# Antibody Fv design against bacterial RNA-binding protein KhpA

Target sequence: MRDLVAMMARGIVDRPDAVRVDIIEPGTDALLELSVDPDDLGHVIGRQGRTARALRQALGAAAAKQDRQAGLEIAD

Starting Fv: VH: QVQLVQSGAEVKKPGASVKVSCKASGYTFTGGYIHWVRQAPGQGLEWMGRIPHDGFPDKYAPRLQDRVTMTRDTSTSTVYMELSSLRSEDTAVYYCARFRRNNSSYWGQGTTVTVSS VL: DVVMTQSPLSLPVTLGQPASISCKSSQSLLYDDGINYLNWFQQRPGQSPRRLIYWGFNRASGVPDRFSGSGSGTDFTLKISRVEAEDVGVYYCMQSLEPPYTFGQGTRLEIK

Predicted structure:
Amino acid sequence: MRDLVAMMARGIVDRPDAVRVDIIEPGTDALLELSVDPDDLGHVIGRQGRTARALRQALGAAAAKQDRQAGLEIAD
Amino acid sequence: QVQLVQSGAEVKKPGASVKVSCKASGYTFTGGYIHWVRQAPGQGLEWMGRIPHDGFPDKYAPRLQDRVTMTRDTSTSTVYMELSSLRSEDTAVYYCARFRRNNSSYWGQGTTVTVSS
Amino acid sequence: DVVMTQSPLSLPVTLGQPASISCKSSQSLLYDDGINYLNWFQQRPGQSPRRLIYWGFNRASGVPDRFSGSGSGTDFTLKISRVEAEDVGVYYCMQSLEPPYTFGQGTRLEIK
């Protein structure tokens, strides 16, 4: 799941080398944190938060295939 | 610079409720990723729960889950912790905190809640 | 719940000498990502806690290098290589592997 978020974010941002995904809470209800270059924050949030919502939906779907839940915090 | 500023001290009677606020400043609040930890006088730390972003469930310590509710107001960058049916053993300092992987945690200054008859 | 047990609970230390605090968990804190979800906190008198160590051995930003963490699985140690006056306080380990997150009882470090 961490690698999925990192791959998606690297495809969106101008500075893929600055993409970092950390696990805040492991386990069946995992909580991940995405960090990007500050100038890329708008790219990962998107207009009206649409990109962030899509990232969270993709992560949630991947987690559900493994009988898990996963949340995504975006560090600013 | 990130700061967490909590509401002031409270004195309550048994059976009442208390609502403690925790306001984030020094950055754009992007979610409700805040933990609550309490400390009874002369005792250690007890994790109460945390509130993340919308769409991911809150988690509460099982000992408290029937009495605690955490909410947020993103327009004011504020998280709230409400504890109901107060007992004398709920007398403590209540902290809000944000834990980040690569940095020291940010903690509020603490809110003293005293429950006495 | 994961039970965290610290020893000693009281630790008088001579200024400039090393200090060592043990933390044991009732279950392994090593996750399948190779990370031990173990934290160390310091609470100075009258202050909020602050994190010293995350993931068993990583120092948080701004923490002096005289603090070091070690251990894996169920057994963890916080070491202070040379105790200074500002190190007086209570030290807590905390597991962040599995909610509810749980703390050890605390170790009170005092200068003798």

The site is the strand surface of KhpA formed by R20 to E33 and Q69 to I74, with neighbouring loops and helices. Hydrophobic I24 and L31 lie among acidic D22, E25, D29, E33 and E73. The heavy chain covers these strands, and the light chain meets E25 and the loop at P26 and G27.

All structures and binding outcomes here are computed predictions, not measurements. Binder residues carry H: or L: for the heavy or light chain, target residues have no prefix, and numbering is sequential along each chain. Each candidate is built on and compared with the current lead, initially the starting Fv.

1. The candidate changes Y to L at position H:33 and D to E at position H:54. Predicted verdict: a greatly improved binder, which becomes the current lead. In CDR-H1, leucine keeps tyrosine's contacts with I24, L31 and E73 and adds a backbone hydrogen bond to E73, perhaps because a smaller side chain lets the loop settle closer. H:Y27 also reaches D76, and L:W55 reaches D22. Neither acid at H:54 makes a lasting contact, though the two changes are not tested separately.

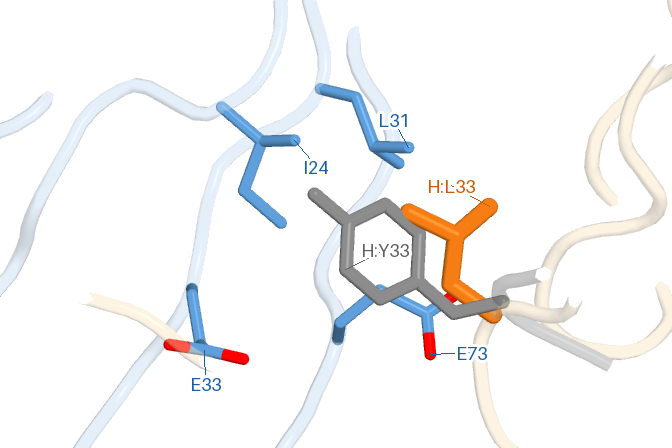
Y to L at position H:33 beside I24, L31, E33 and E73, with the old side chain gray, the new one orange and target residues blue. The close-ups each come from a single predicted structure, whose polar contacts are dashed; the discussion ignores those that don't recur across predictions.

2. With Y to H at position H:27 and K to N at position H:59, the modelled interaction suffers badly. In the lead, H:Y27 rests against D76 and H:K59 forms a salt bridge with D29. The candidate cannot be placed reliably on the target, so the loss of either contact is only a possible cause.

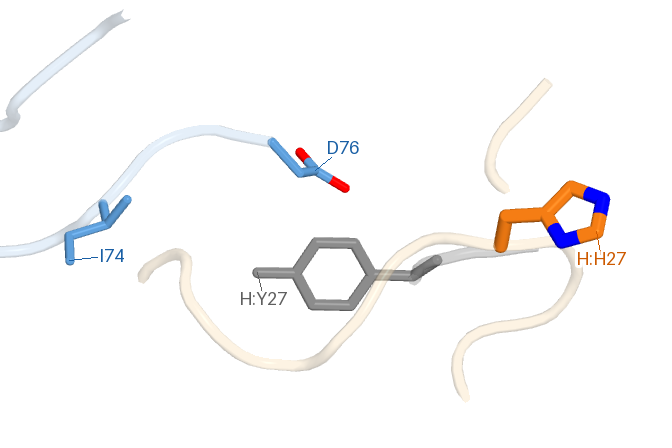
Y to H at position H:27, overlaid on the lead's pose near I74 and D76.

3. With K to H at position H:59 and Y to I at position L:31 in place, predicted binding falls sharply. Again no dependable pose emerges. Histidine is a poor substitute for lysine's charge at D29, and isoleucine lacks the ring and hydroxyl of L:Y31, which covers P26 and hydrogen bonds to the G27 backbone. Either could matter.

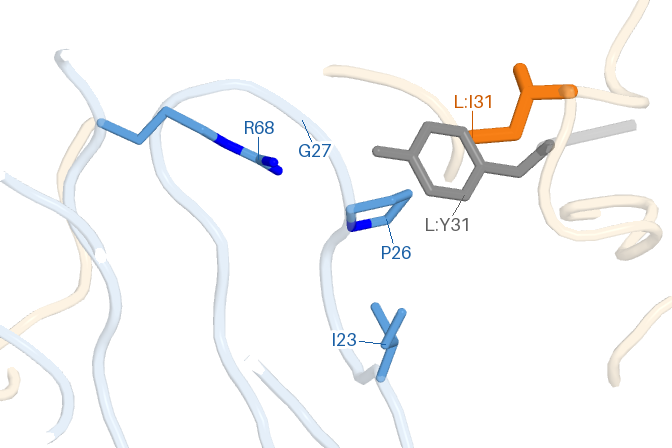
Y to I at position L:31, overlaid on the lead's pose near I23, P26 and G27.

4. The candidate with Y to W at position L:31 and Y to L at position L:37 is predicted to bind far worse. In CDR-L1, tryptophan keeps the G27 hydrogen bond and spreads onto I23 and A30, while leucine retains P26 but loses I23. Elsewhere, L:W55 leaves D22. The wider reach of tryptophan does not rescue the pair.

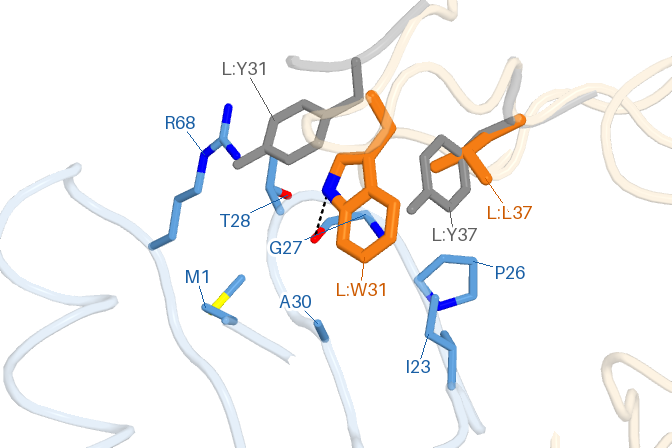
Y to W at position L:31 and Y to L at position L:37 near I23, P26, G27 and A30, with the lead overlaid on the new pose.

5. Against the current lead, L to I at position H:33 with P to L at position L:99 is computed to be equivalent and is not kept. Isoleucine preserves the backbone bond to E73 but gives up I24 and L31. In CDR-L3, leucine only grazes E25, where proline sits against it. The backbone bond may matter more than the exact aliphatic shape at H:33.

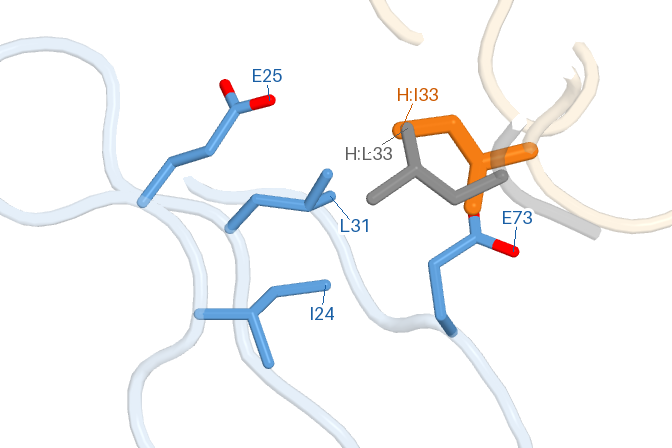
L to I at position H:33, with I24, E25, L31 and E73.

6. If F to S at position H:56 and Y to I at position L:37 are introduced, the target is expected to find the Fv a much looser partner. The CDR-H2 phenylalanine lies across L31, Q69, A70 and G71, a patch that small, polar serine leaves bare. Isoleucine holds P26 but not I23. The pose shifts and H:L33 loses E73, and a new salt bridge from H:E54 to R56 apparently cannot compensate.

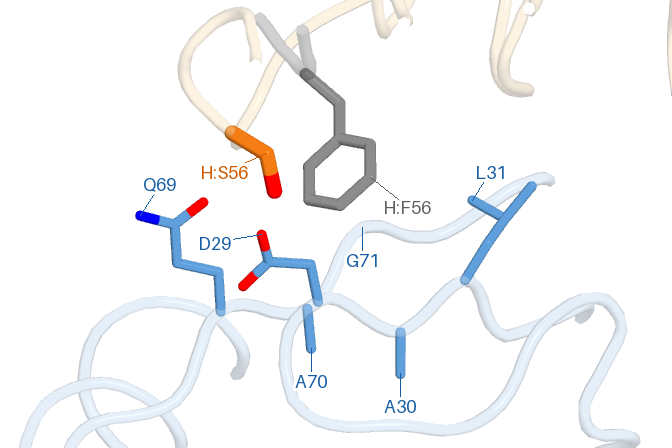
F to S at position H:56, with L31, Q69, A70 and G71.

7. The changes are L to E at position H:33 and R to V at position H:101. Predicted verdict: an impaired binder. Glutamate keeps the backbone bond to E73 but loses I24 and brings a negative charge close to E25, a likely source of repulsion. In CDR-H3, valine trades arginine's salt bridge with D22 for nonpolar contact with D22, I24 and E33.

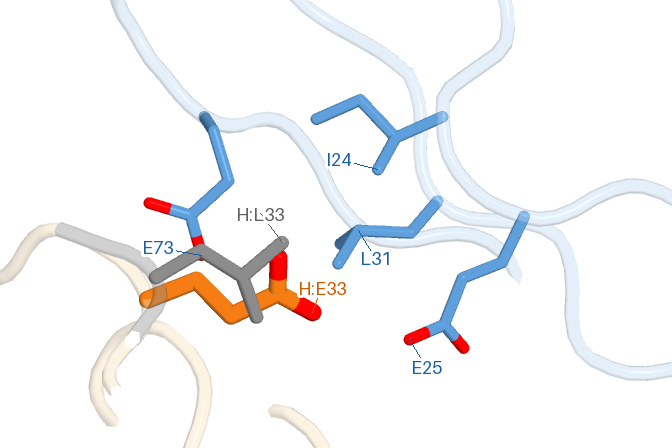
L to E at position H:33, with I24, E25, L31 and E73.

8. With R to V at position H:101 and P to H at position L:99, the modelled interaction benefits, and this becomes the current lead. Arginine pairs with D22 but also sits near the positive R20. Valine removes that conflict, fits against D22, I24 and E33, and makes a backbone hydrogen bond to E33. Histidine adds a hydrogen bond to E25. Neither change is isolated, but the shared valine points to H:E33 as the likelier problem in candidate 7.

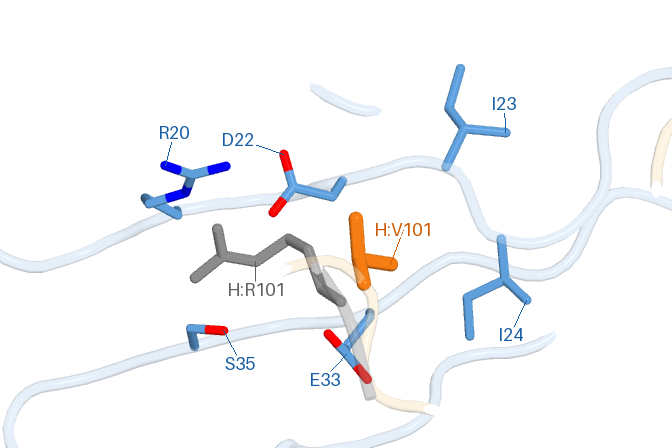
R to V at position H:101, with R20, D22, I24 and E33.

9. With R to Y at position H:50 and F to R at position H:99 in place, predicted binding falls. Tyrosine replaces the salt bridge to E25 with a hydrogen bond and packing. The new arginine bridges to D22 and E33, where phenylalanine only brushes E33, but H:V101 loses its D22 contact and backbone bond. The added charge pairs seem not to repay what is displaced.

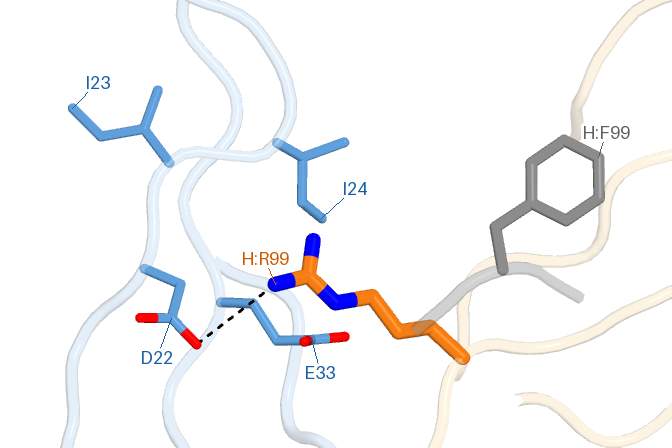
F to R at position H:99, with D22, I23, I24 and E33.

10. The candidate with P to N at position H:52 and Y to F at position L:37 is predicted to bind worse. Asparagine, like proline, hardly meets L31 and E73, and phenylalanine keeps P26 while adding I23. However, H:H53 loses its hydrogen bonds to R56 and E73, suggesting that proline's rigidity helps position its neighbour.

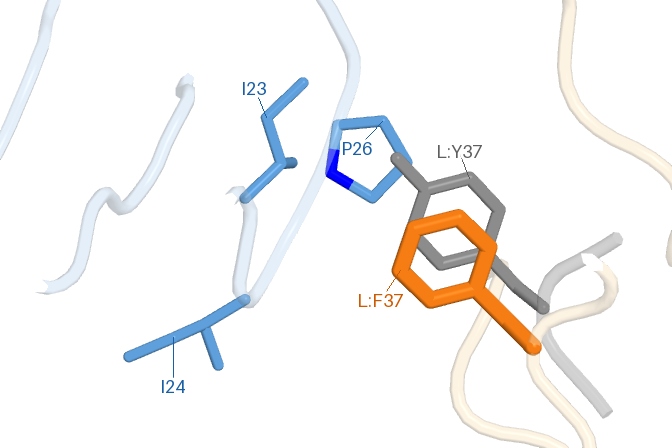
Y to F at position L:37, with I23, I24 and P26.

11. Against the current lead, Y to W at position L:37 is computed to be equivalent, so tyrosine stays. The larger ring extends from P26 onto I23 and I24, while L:Y101 loses its packing against E25. This single change shows room for a bigger aromatic, with no clear predicted return.

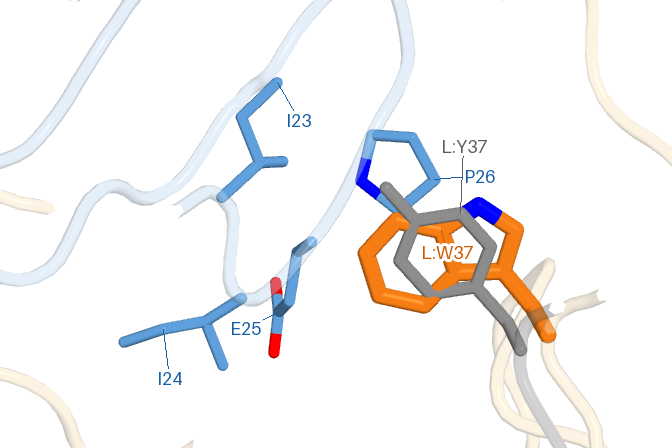
Y to W at position L:37, with I23, I24, E25 and P26.

12. Introducing Y to N at position L:37 and L to H at position L:97 is expected to make the Fv a looser partner. Tyrosine lies against P26 and leucine skims it, whereas neither polar replacement holds a contact. L:Y31 also loses its bond to G27, so the light chain's hold on this loop probably weakens.

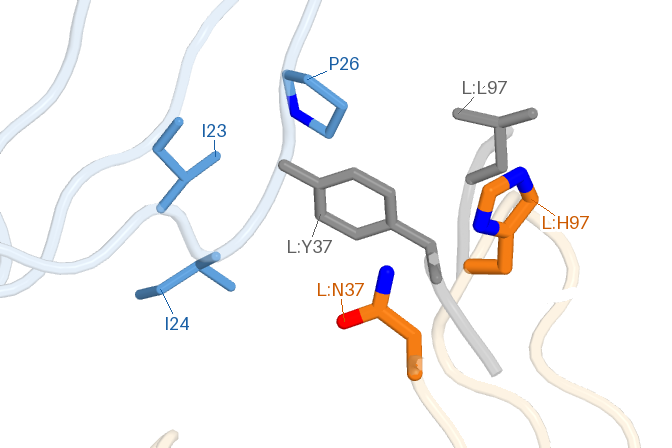
Y to N at position L:37 and L to H at position L:97, with I23, I24 and P26.

13. The only change is R to I at position H:100. Predicted verdict: an improved binder, which becomes the current lead. This CDR-H3 arginine makes a salt bridge with D76 and a hydrogen bond to its backbone, while isoleucine has only glancing contact with E33, A75 and D76. The contacts do not explain the gain.

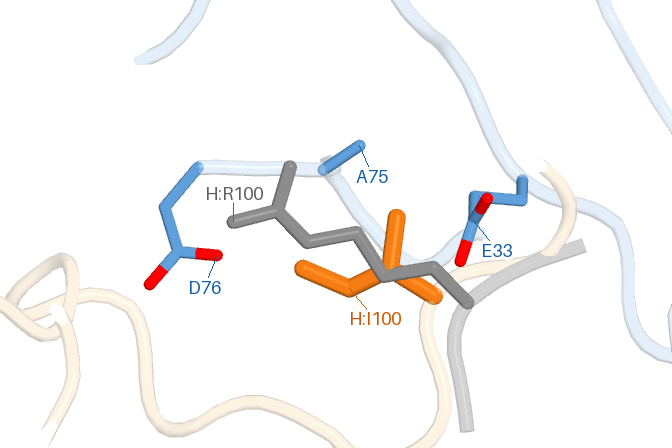
R to I at position H:100, with E33, A75 and D76.

14. With G to P at position H:31, the modelled interaction is essentially unaffected, and glycine stays. Glycine scarcely reaches E73, and proline has no stable contact, although H:F29 now meets G42. CDR-H1 appears to tolerate a stiffer backbone here.

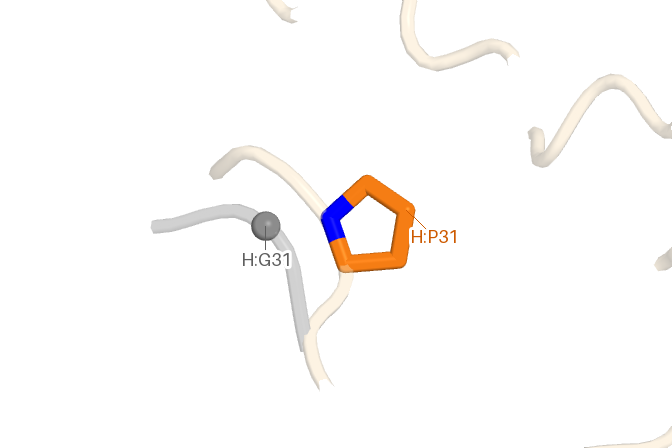
G to P at position H:31, with no target residue close enough to draw.

15. With F to T at position H:29 and Y to H at position L:101 in place, predicted binding stays level, and neither is kept. Threonine gives up most of phenylalanine's contact with I45 and Q48, which suggests that packing is dispensable. Histidine preserves tyrosine's hydrogen bond to E25, though with less packing around it.

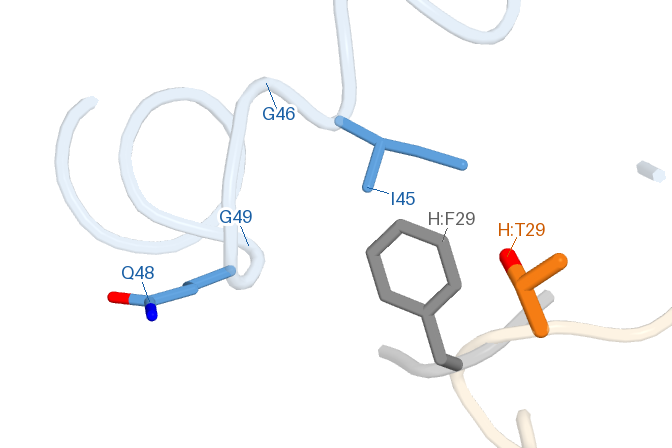
F to T at position H:29, with I45, G46, Q48 and G49.

16. The candidate with F to I at position H:56 and Y to L at position L:37 is predicted to bind far worse. No trustworthy pose is found. In the lead, one ring covers L31 and Q69 to G71 and the other meets P26. Both replacements are hydrophobic, so a flat aromatic shape probably matters at one or both positions.

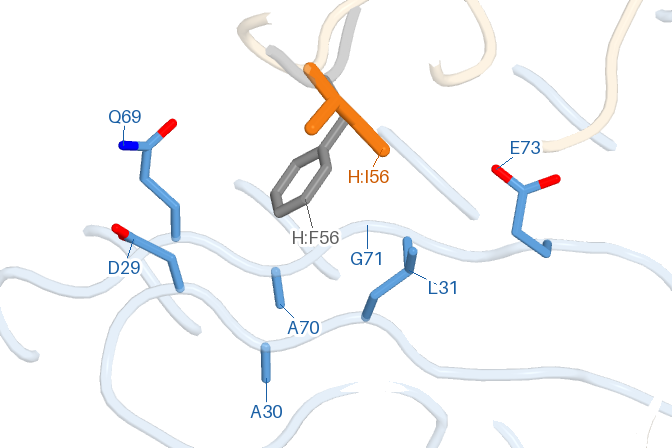
F to I at position H:56, overlaid on the lead's pose near L31, Q69, A70 and G71.

17. Against the current lead, P to Q at position H:52 is computed to be far worse. Proline makes only marginal contact with E73, whereas glutamine hydrogen bonds to E73 and the L72 backbone. Yet H:L33 loses packing against I24 and E73, and H:F29 leaves I45. As in candidate 10, proline's value may lie in shaping CDR-H2.

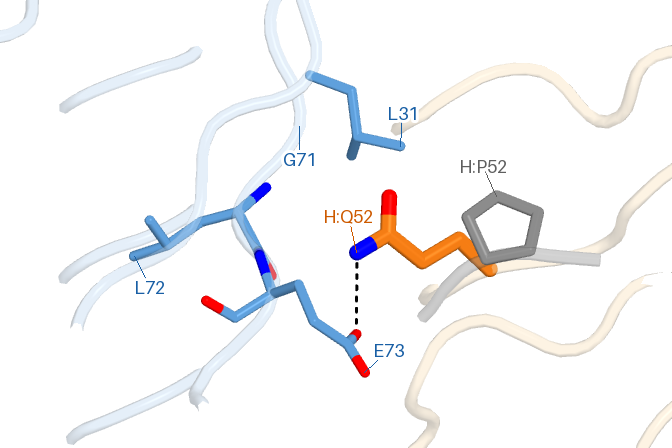
P to Q at position H:52, with L31, G71, L72 and E73.

18. If V to Y at position H:101 and Y to R at position L:101 are introduced, a looser partner is predicted. The heavy-chain tyrosine keeps the backbone bond to E33 but loses valine's fit against D22 and E33, perhaps through bulk. Arginine gains a salt bridge with E25, while H:L33 leaves I24 and L:H99 no longer packs against E25. Either change could be responsible.

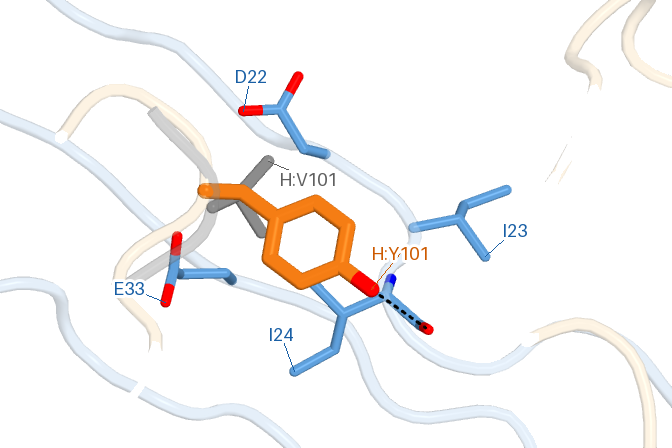
V to Y at position H:101, with D22, I23, I24 and E33.

The best design overall is candidate 13, predicted to bind far better than the start, with a confidently modelled interface. It carries H:L33, H:E54, H:I100, H:V101 and L:H99.

Final Fv: VH: QVQLVQSGAEVKKPGASVKVSCKASGYTFTGGLIHWVRQAPGQGLEWMGRIPHEGFPDKYAPRLQDRVTMTRDTSTSTVYMELSSLRSEDTAVYYCARFIVNNSSYWGQGTTVTVSS VL: DVVMTQSPLSLPVTLGQPASISCKSSQSLLYDDGINYLNWFQQRPGQSPRRLIYWGFNRASGVPDRFSGSGSGTDFTLKISRVEAEDVGVYYCMQSLEHPYTFGQGTRLEIK

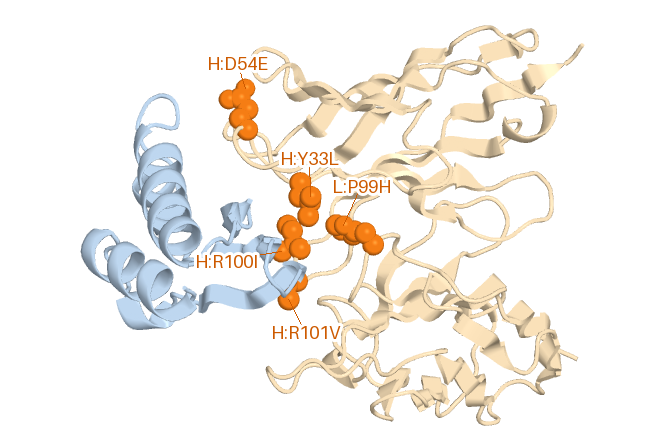
The final complex, with the target pale blue, the binder pale orange and side chains that differ from the start as orange spheres.

The predictions favor compact hydrophobic side chains over KhpA's strands: leucine or isoleucine at H:33 and valine at H:101, with backbone hydrogen bonds to E73 and E33 respectively, and isoleucine over arginine at H:100. In CDR-H2 they favor proline at H:52, beside the H:H53 that engages R56 and G71 to E73, and the H:F56 ring across L31 and Q69 to G71. At P26 they favor tyrosine at L:31 and tyrosine or tryptophan at L:37. E25 suits a salt bridge from H:R50 with hydrogen bonds from L:99 and L:101.

The predictions argue against an acid at H:33, polar amides at H:52, and giving up the rings at H:56 and L:37. Both replacements of H:K59 also come with large predicted losses, although its salt bridge is absent from the final interface. Many of these preferences rest on paired changes. Acidic as the site is, extra salt bridges do not reliably improve predicted binding, especially when existing packing or backbone bonds are lost.